Biochemist: The target is the EscE/YscE/SsaE family type III secretion system needle protein co-chaperone from Hyphomicrobium sp.

Its sequence is: MMTTKPEEIDFLEIQSTLRADASGSARAALEQRLEEAGRLLKRKLDAGVAPAEFTALNAMRGATEAAKEIVVTAWKRMHSTAS

The starting minibinder is: SSEEAARLVKEIAKLIRKKAKIEPILREIKDLVIEAAKLSLAVPFSEEDLKRAIKKFKKILKQLKS

Structural biologist: All structures here are computed, and the effects on binding are predicted from them rather than measured.

Biochemist: What does V33I do in the binder's second helix?

Structural biologist: Predicted affinity is much lower, so the starting design remains the running best. Isoleucine touches target M60, A63 and T64, just as valine does, but binder I25 loses target L41 and K44. The extra methyl group may wedge the helices apart.

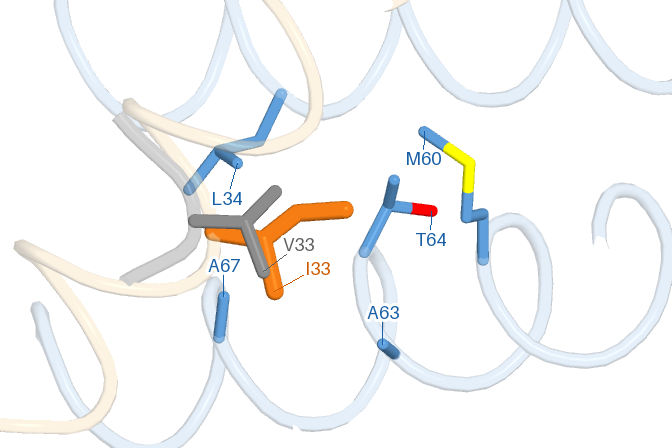
V33I is shown with target M60, A63 and T64, with the old side chain gray, the new one orange and target residues blue. The close-ups each come from a single predicted structure, whose polar contacts are dashed; only those that persist from model to model count as bonds in the text.

Biochemist: And K38E, further along that helix?

Structural biologist: The calculation favors it, and it joins the running best. Position 38 trades target F11 for L12. Binder E35 gains contact with target L12 and a hydrogen bond to the target's E13 backbone, while binder S40 reaches target I70. Reversing the charge may help this stretch of target settle around E35.

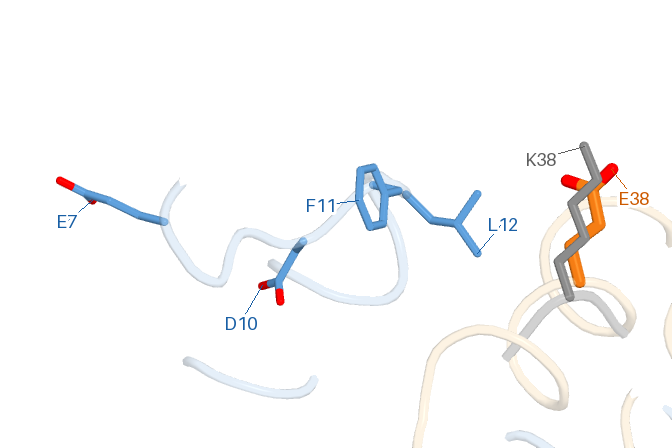
K38E is shown with target F11 and L12.

Biochemist: What about E35Y, a turn earlier?

Structural biologist: It is far inferior by the score. Binder E35 rests against target L12 and I14 and hydrogen-bonds to the backbone of E13 and I14. Tyrosine touches target F11 and L12 but makes neither bond, a loss its ring apparently cannot repay.

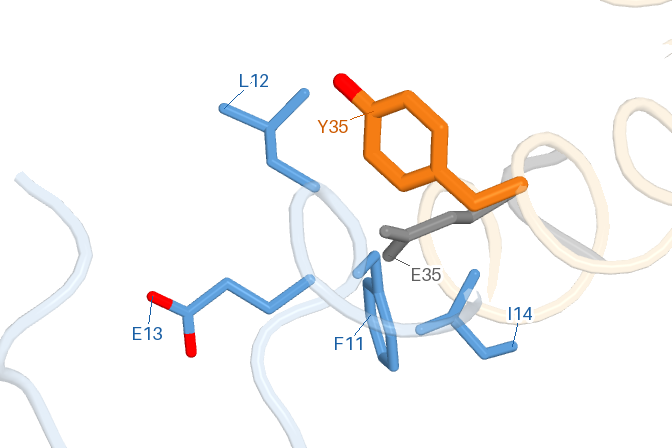
E35Y is shown with target F11, L12, E13 and I14.

Biochemist: How does Q63N fare, in the third helix?

Structural biologist: Predicted affinity is about the same, and the running best keeps glutamine. Both amides touch target A59, so the shorter one seems adequate, although binder E35 loses its contact with target L12.

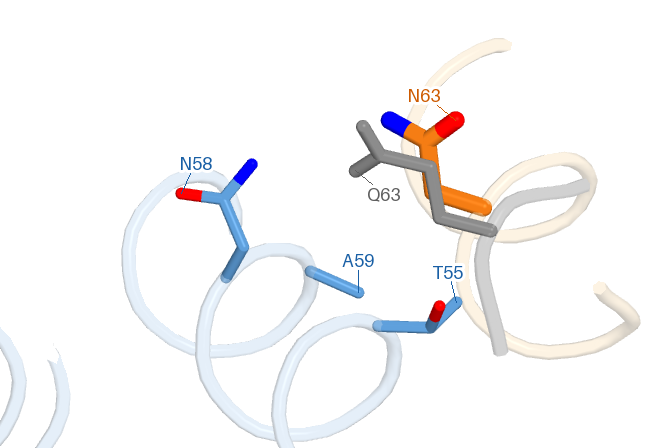
Q63N is shown with target T55, N58 and A59.

Biochemist: What happens with V33F?

Structural biologist: It is disfavored by the calculation. Phenylalanine keeps target A63 but loses M60, and binder I25 again parts from target L41 and K44. The ring probably displaces the helix, outweighing a new salt bridge between binder E28 and target R33.

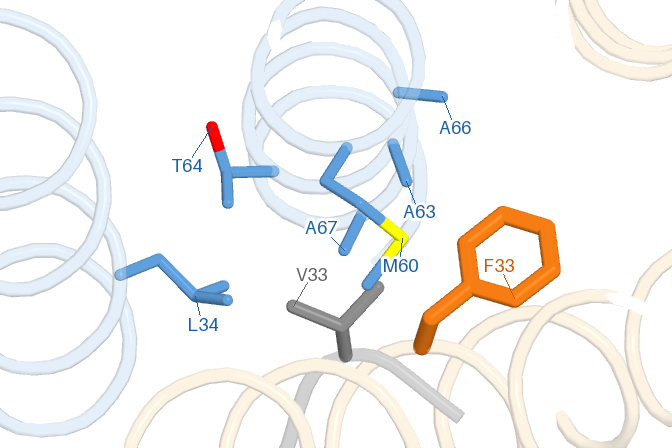
V33F is shown with target M60, A63 and T64.

Biochemist: And S40F, near the end of the second helix?

Structural biologist: Predicted affinity is far lower. Either side chain touches target I70, but binder F45 now loses that residue, and binder V43 loses target M78. The new ring may crowd out the binder's own loop.

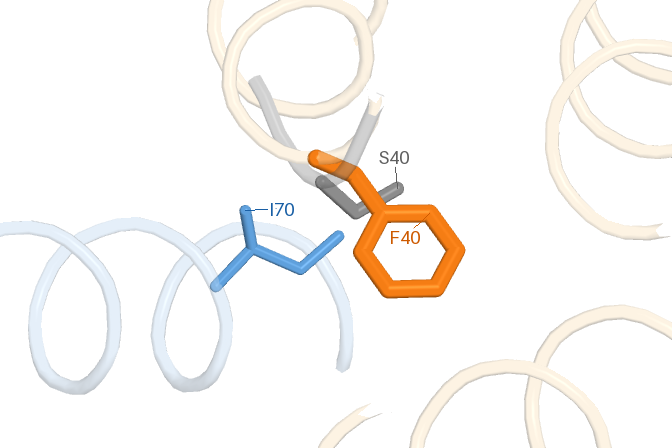
S40F is shown with target I70.

Biochemist: What does I16M do in the first helix?

Structural biologist: It is superior by the score and is carried forward with K38E. Like isoleucine, methionine touches target M60. Binder V33 gains target T64, while binder I60 loses target G62. A flexible, unbranched chain may fit more comfortably, but these contacts do not clearly explain the gain.

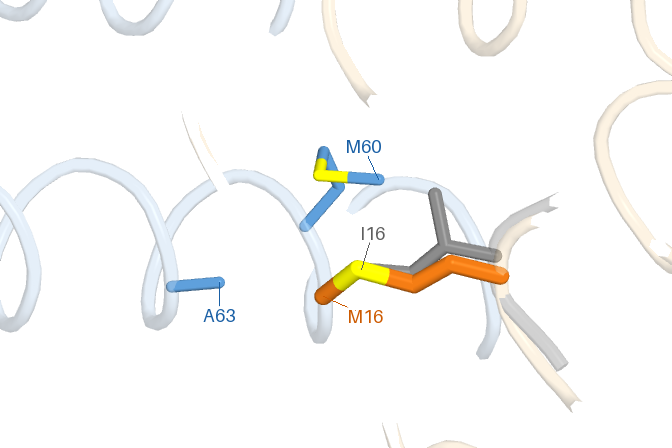
I16M is shown with target M60 and A63.

Biochemist: How does V33I fare with that methionine present?

Structural biologist: The calculation again strongly disfavors it. Target M60, A63 and T64 stay in contact, while binder I25 loses target L41 and K44. The recurring pattern suggests that bulk here lifts the start of the second helix.

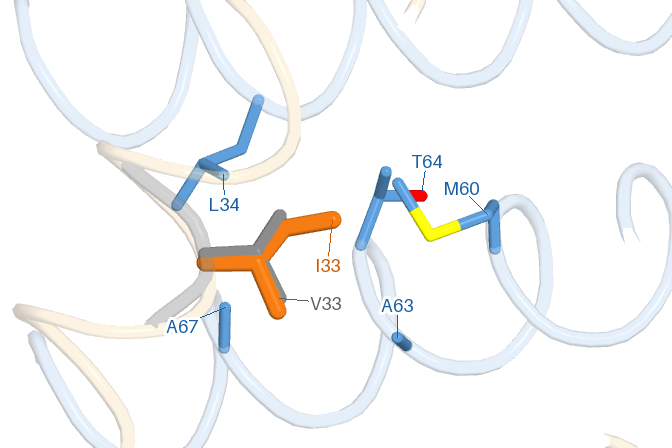
V33I is shown with target L34, M60, A63 and T64.

Biochemist: What about the reversal, E38K?

Structural biologist: Predicted affinity is lower, so glutamate stays. Lysine finds no consistent partner on the target, and binder E35 loses both backbone hydrogen bonds. That supports the idea that position 38 acts partly through its neighbor.

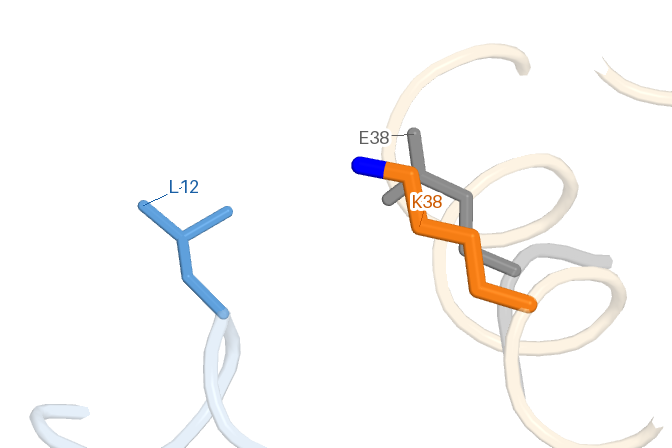
E38K is shown with target L12.

Biochemist: And A36M, in the second helix?

Structural biologist: By the score, it is far inferior. Alanine sits against target A67, whereas the methionine variant cannot be placed reliably. Two facing alanines let helices approach closely, so there is probably little room for a long chain.

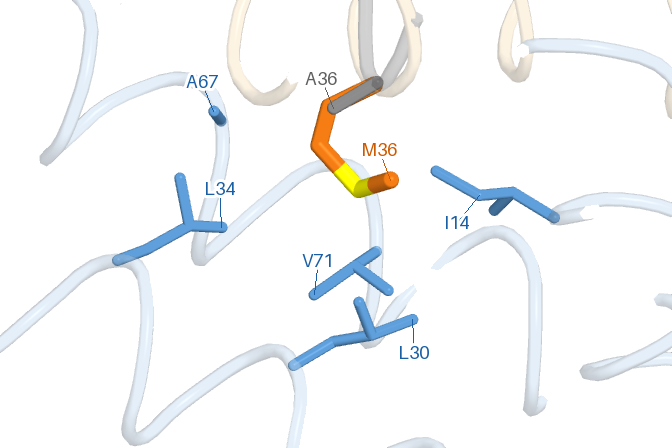
A36M is shown with target I14, L34, A67 and V71.

Biochemist: What comes of E35W?

Structural biologist: It is heavily disfavored by the calculation. The binding arrangement becomes too uncertain to assign contacts. Tryptophan lacks the carboxylate that bonds to the target backbone at E13 and I14, which is one plausible cause.

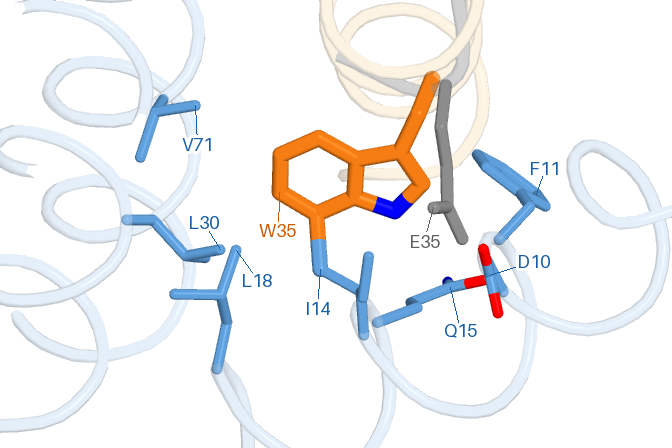
E35W is shown with target F11, I14 and Q15.

Biochemist: How does the round with A36V go?

Structural biologist: Predicted affinity is lower. Valine keeps target A67 and adds I70 and V71, but binder E38 loses target L12. The added contacts may reflect crowding, and valine also suits a helix less well than alanine.

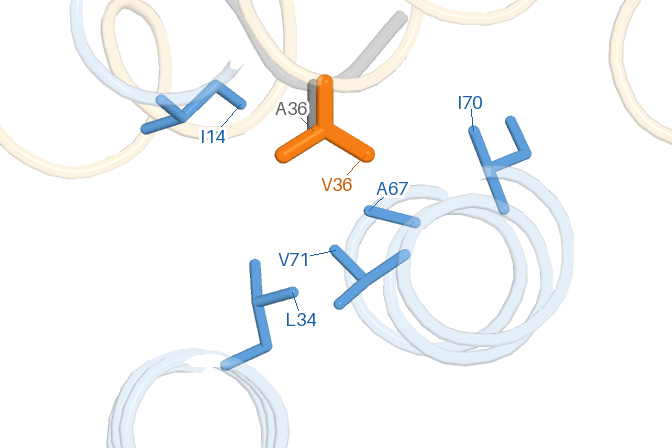
A36V is shown with target A67, I70 and V71.

Biochemist: And E35M?

Structural biologist: That replacement is far inferior by the score. Methionine reaches target I9, I14 and L30 but forms neither backbone hydrogen bond, and binder I25, V33 and E38 each lose a partner. Hydrophobic contact seems a poor substitute for this polar anchor.

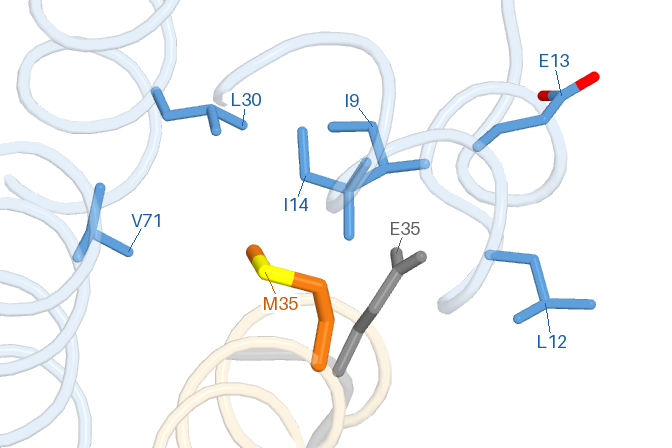
E35M is shown with target I9, I14 and L30.

Biochemist: What does A36W do?

Structural biologist: The calculation strongly disfavors it. No dependable arrangement of the complex emerges. The large indole probably cannot fit where alanine meets target A67.

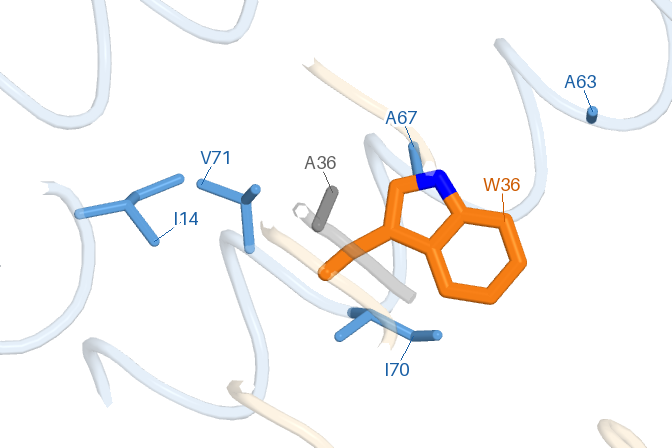
A36W is shown with target A67, I70 and V71.

Biochemist: What about L32Q, midway along the second helix?

Structural biologist: Predicted affinity is much lower. Leucine lies against target R33 and L34, while glutamine only grazes L34. Binder E35 also loses its bond to target E13, and binder E38 loses target L12. Leucine's nonpolar packing may steady that whole neighborhood.

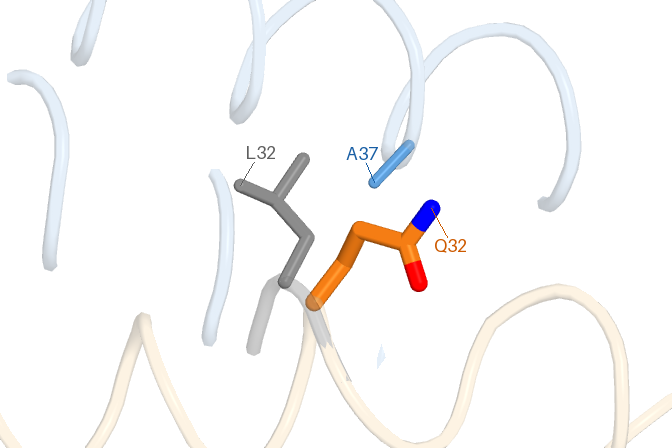
L32Q is shown with target A37, with the old binder superimposed on the new pose.

Biochemist: How does E35Q compare?

Structural biologist: It is far inferior by the score. Glutamine keeps the contact and backbone bond with target I14 but loses L12 and the bond to E13. Binder I25 and V33 also lose target L41 and M60, respectively. Since the shape hardly changes, the carboxylate itself probably matters, with both oxygens able to accept hydrogen bonds.

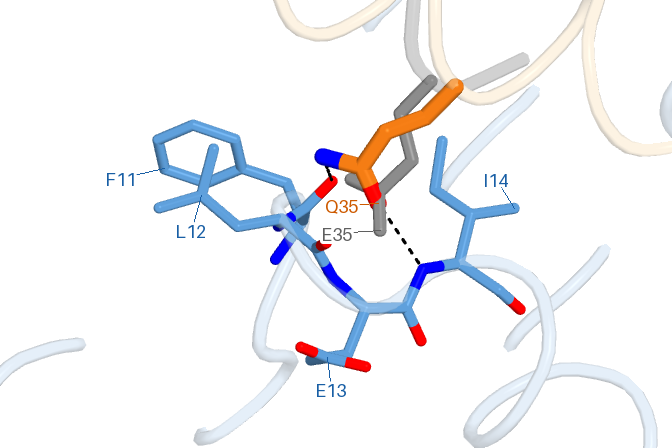
E35Q is shown with target L12, E13 and I14.

Biochemist: And A36L?

Structural biologist: It is strongly disfavored by the calculation. Leucine adds target I14, L34 and V71 to the A67 contact, yet binder E35 loses both backbone bonds and binder E38 loses target L12. Filling this space appears to dislodge the adjacent anchor.

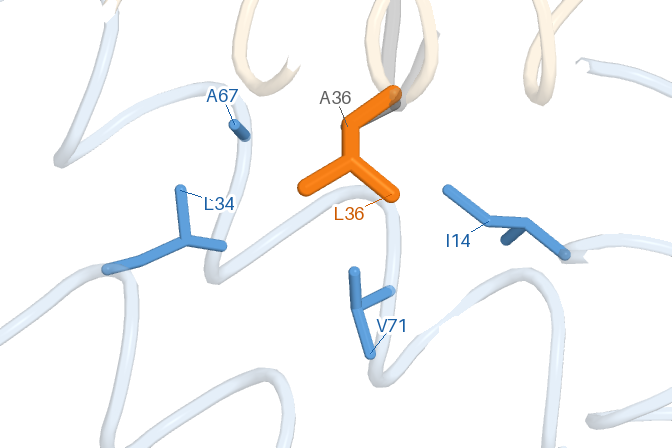
A36L is shown with target I14, L34, A67 and V71.

Biochemist: What happens with F57V, in the third helix?

Structural biologist: Predicted affinity is far lower. Phenylalanine leans on target I70, and with valine the binder's placement is uncertain. Removing the ring may leave a gap at the interface or between the binder's own helices.

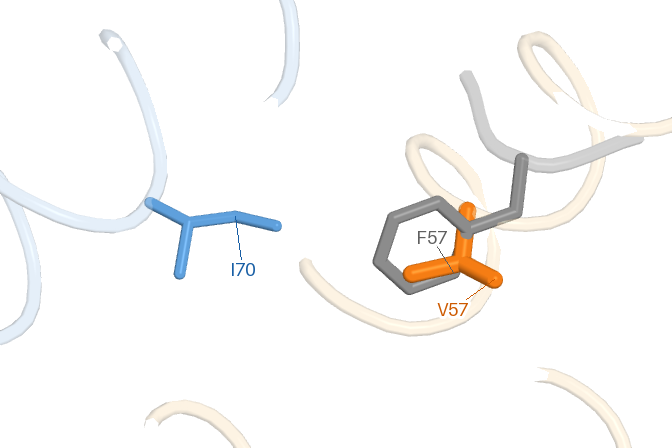
F57V is shown with target I70.

Biochemist: And E23Y, in the loop before the second helix?

Structural biologist: It is superior by the score and enters the running best. Glutamate sits against target E53, bringing negative charges together. Tyrosine keeps that contact and adds target A56 and L57, while binder I25 also reaches target L57. Relieved repulsion and added packing may both contribute.

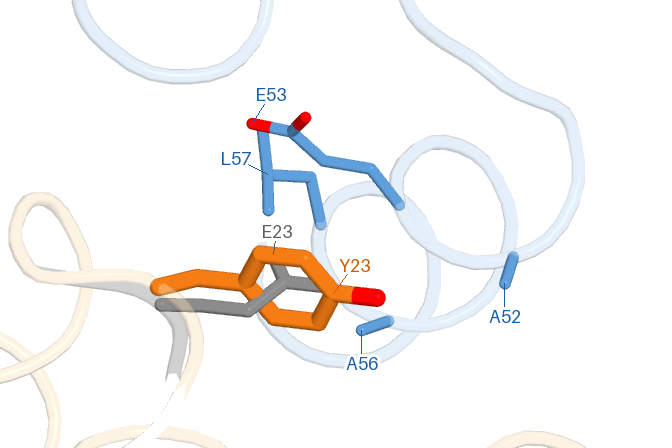
E23Y is shown with target E53, A56 and L57.

Biochemist: Which design is best overall?

Structural biologist: The one carrying I16M/E23Y/K38E. Its predicted affinity is much higher than the starting design's, and its interface is modelled with confidence.

Its sequence is: SSEEAARLVKEIAKLMRKKAKIYPILREIKDLVIEAAELSLAVPFSEEDLKRAIKKFKKILKQLKS

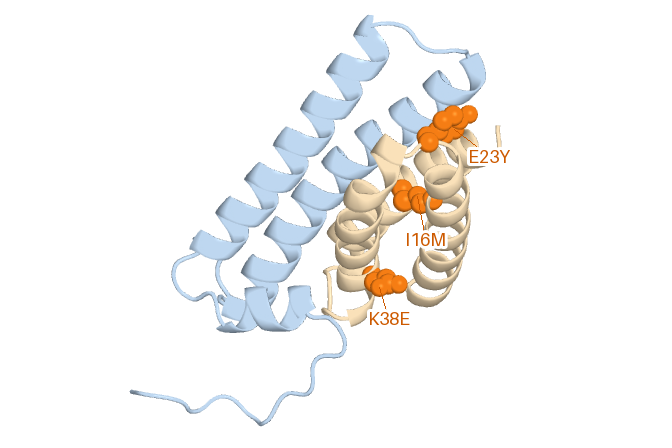
The final complex is shown with the target pale blue, the binder pale orange and the I16M/E23Y/K38E side chains as orange spheres.

Biochemist: So what does this target want from a binder?

Structural biologist: The predictions favor a closely seated second helix, with leucine at binder position 32, valine at 33, alanine at 36 and a small residue such as serine at 40. They favor glutamate at 35 to bond with the target backbone, apparently supported by glutamate at 38. Around that helix, they prefer methionine at 16 against target M60, tyrosine at 23 beside target E53, and phenylalanine at 57 against target I70.

Binder I25, L26, I29, L39, V43 and F45 add hydrophobic contacts. Salt bridges join binder D49 to target R77, and binder R52 and K56 to target E69. No round varies these positions, so their preferences remain open.

The predictions argue against adding bulk at binder positions 33, 36 or 40, making 32 polar, shrinking 57, or placing a negative charge at 23 or lysine at 38. They also consistently disfavor giving up the carboxylate at 35, even in exchange for more hydrophobic contact.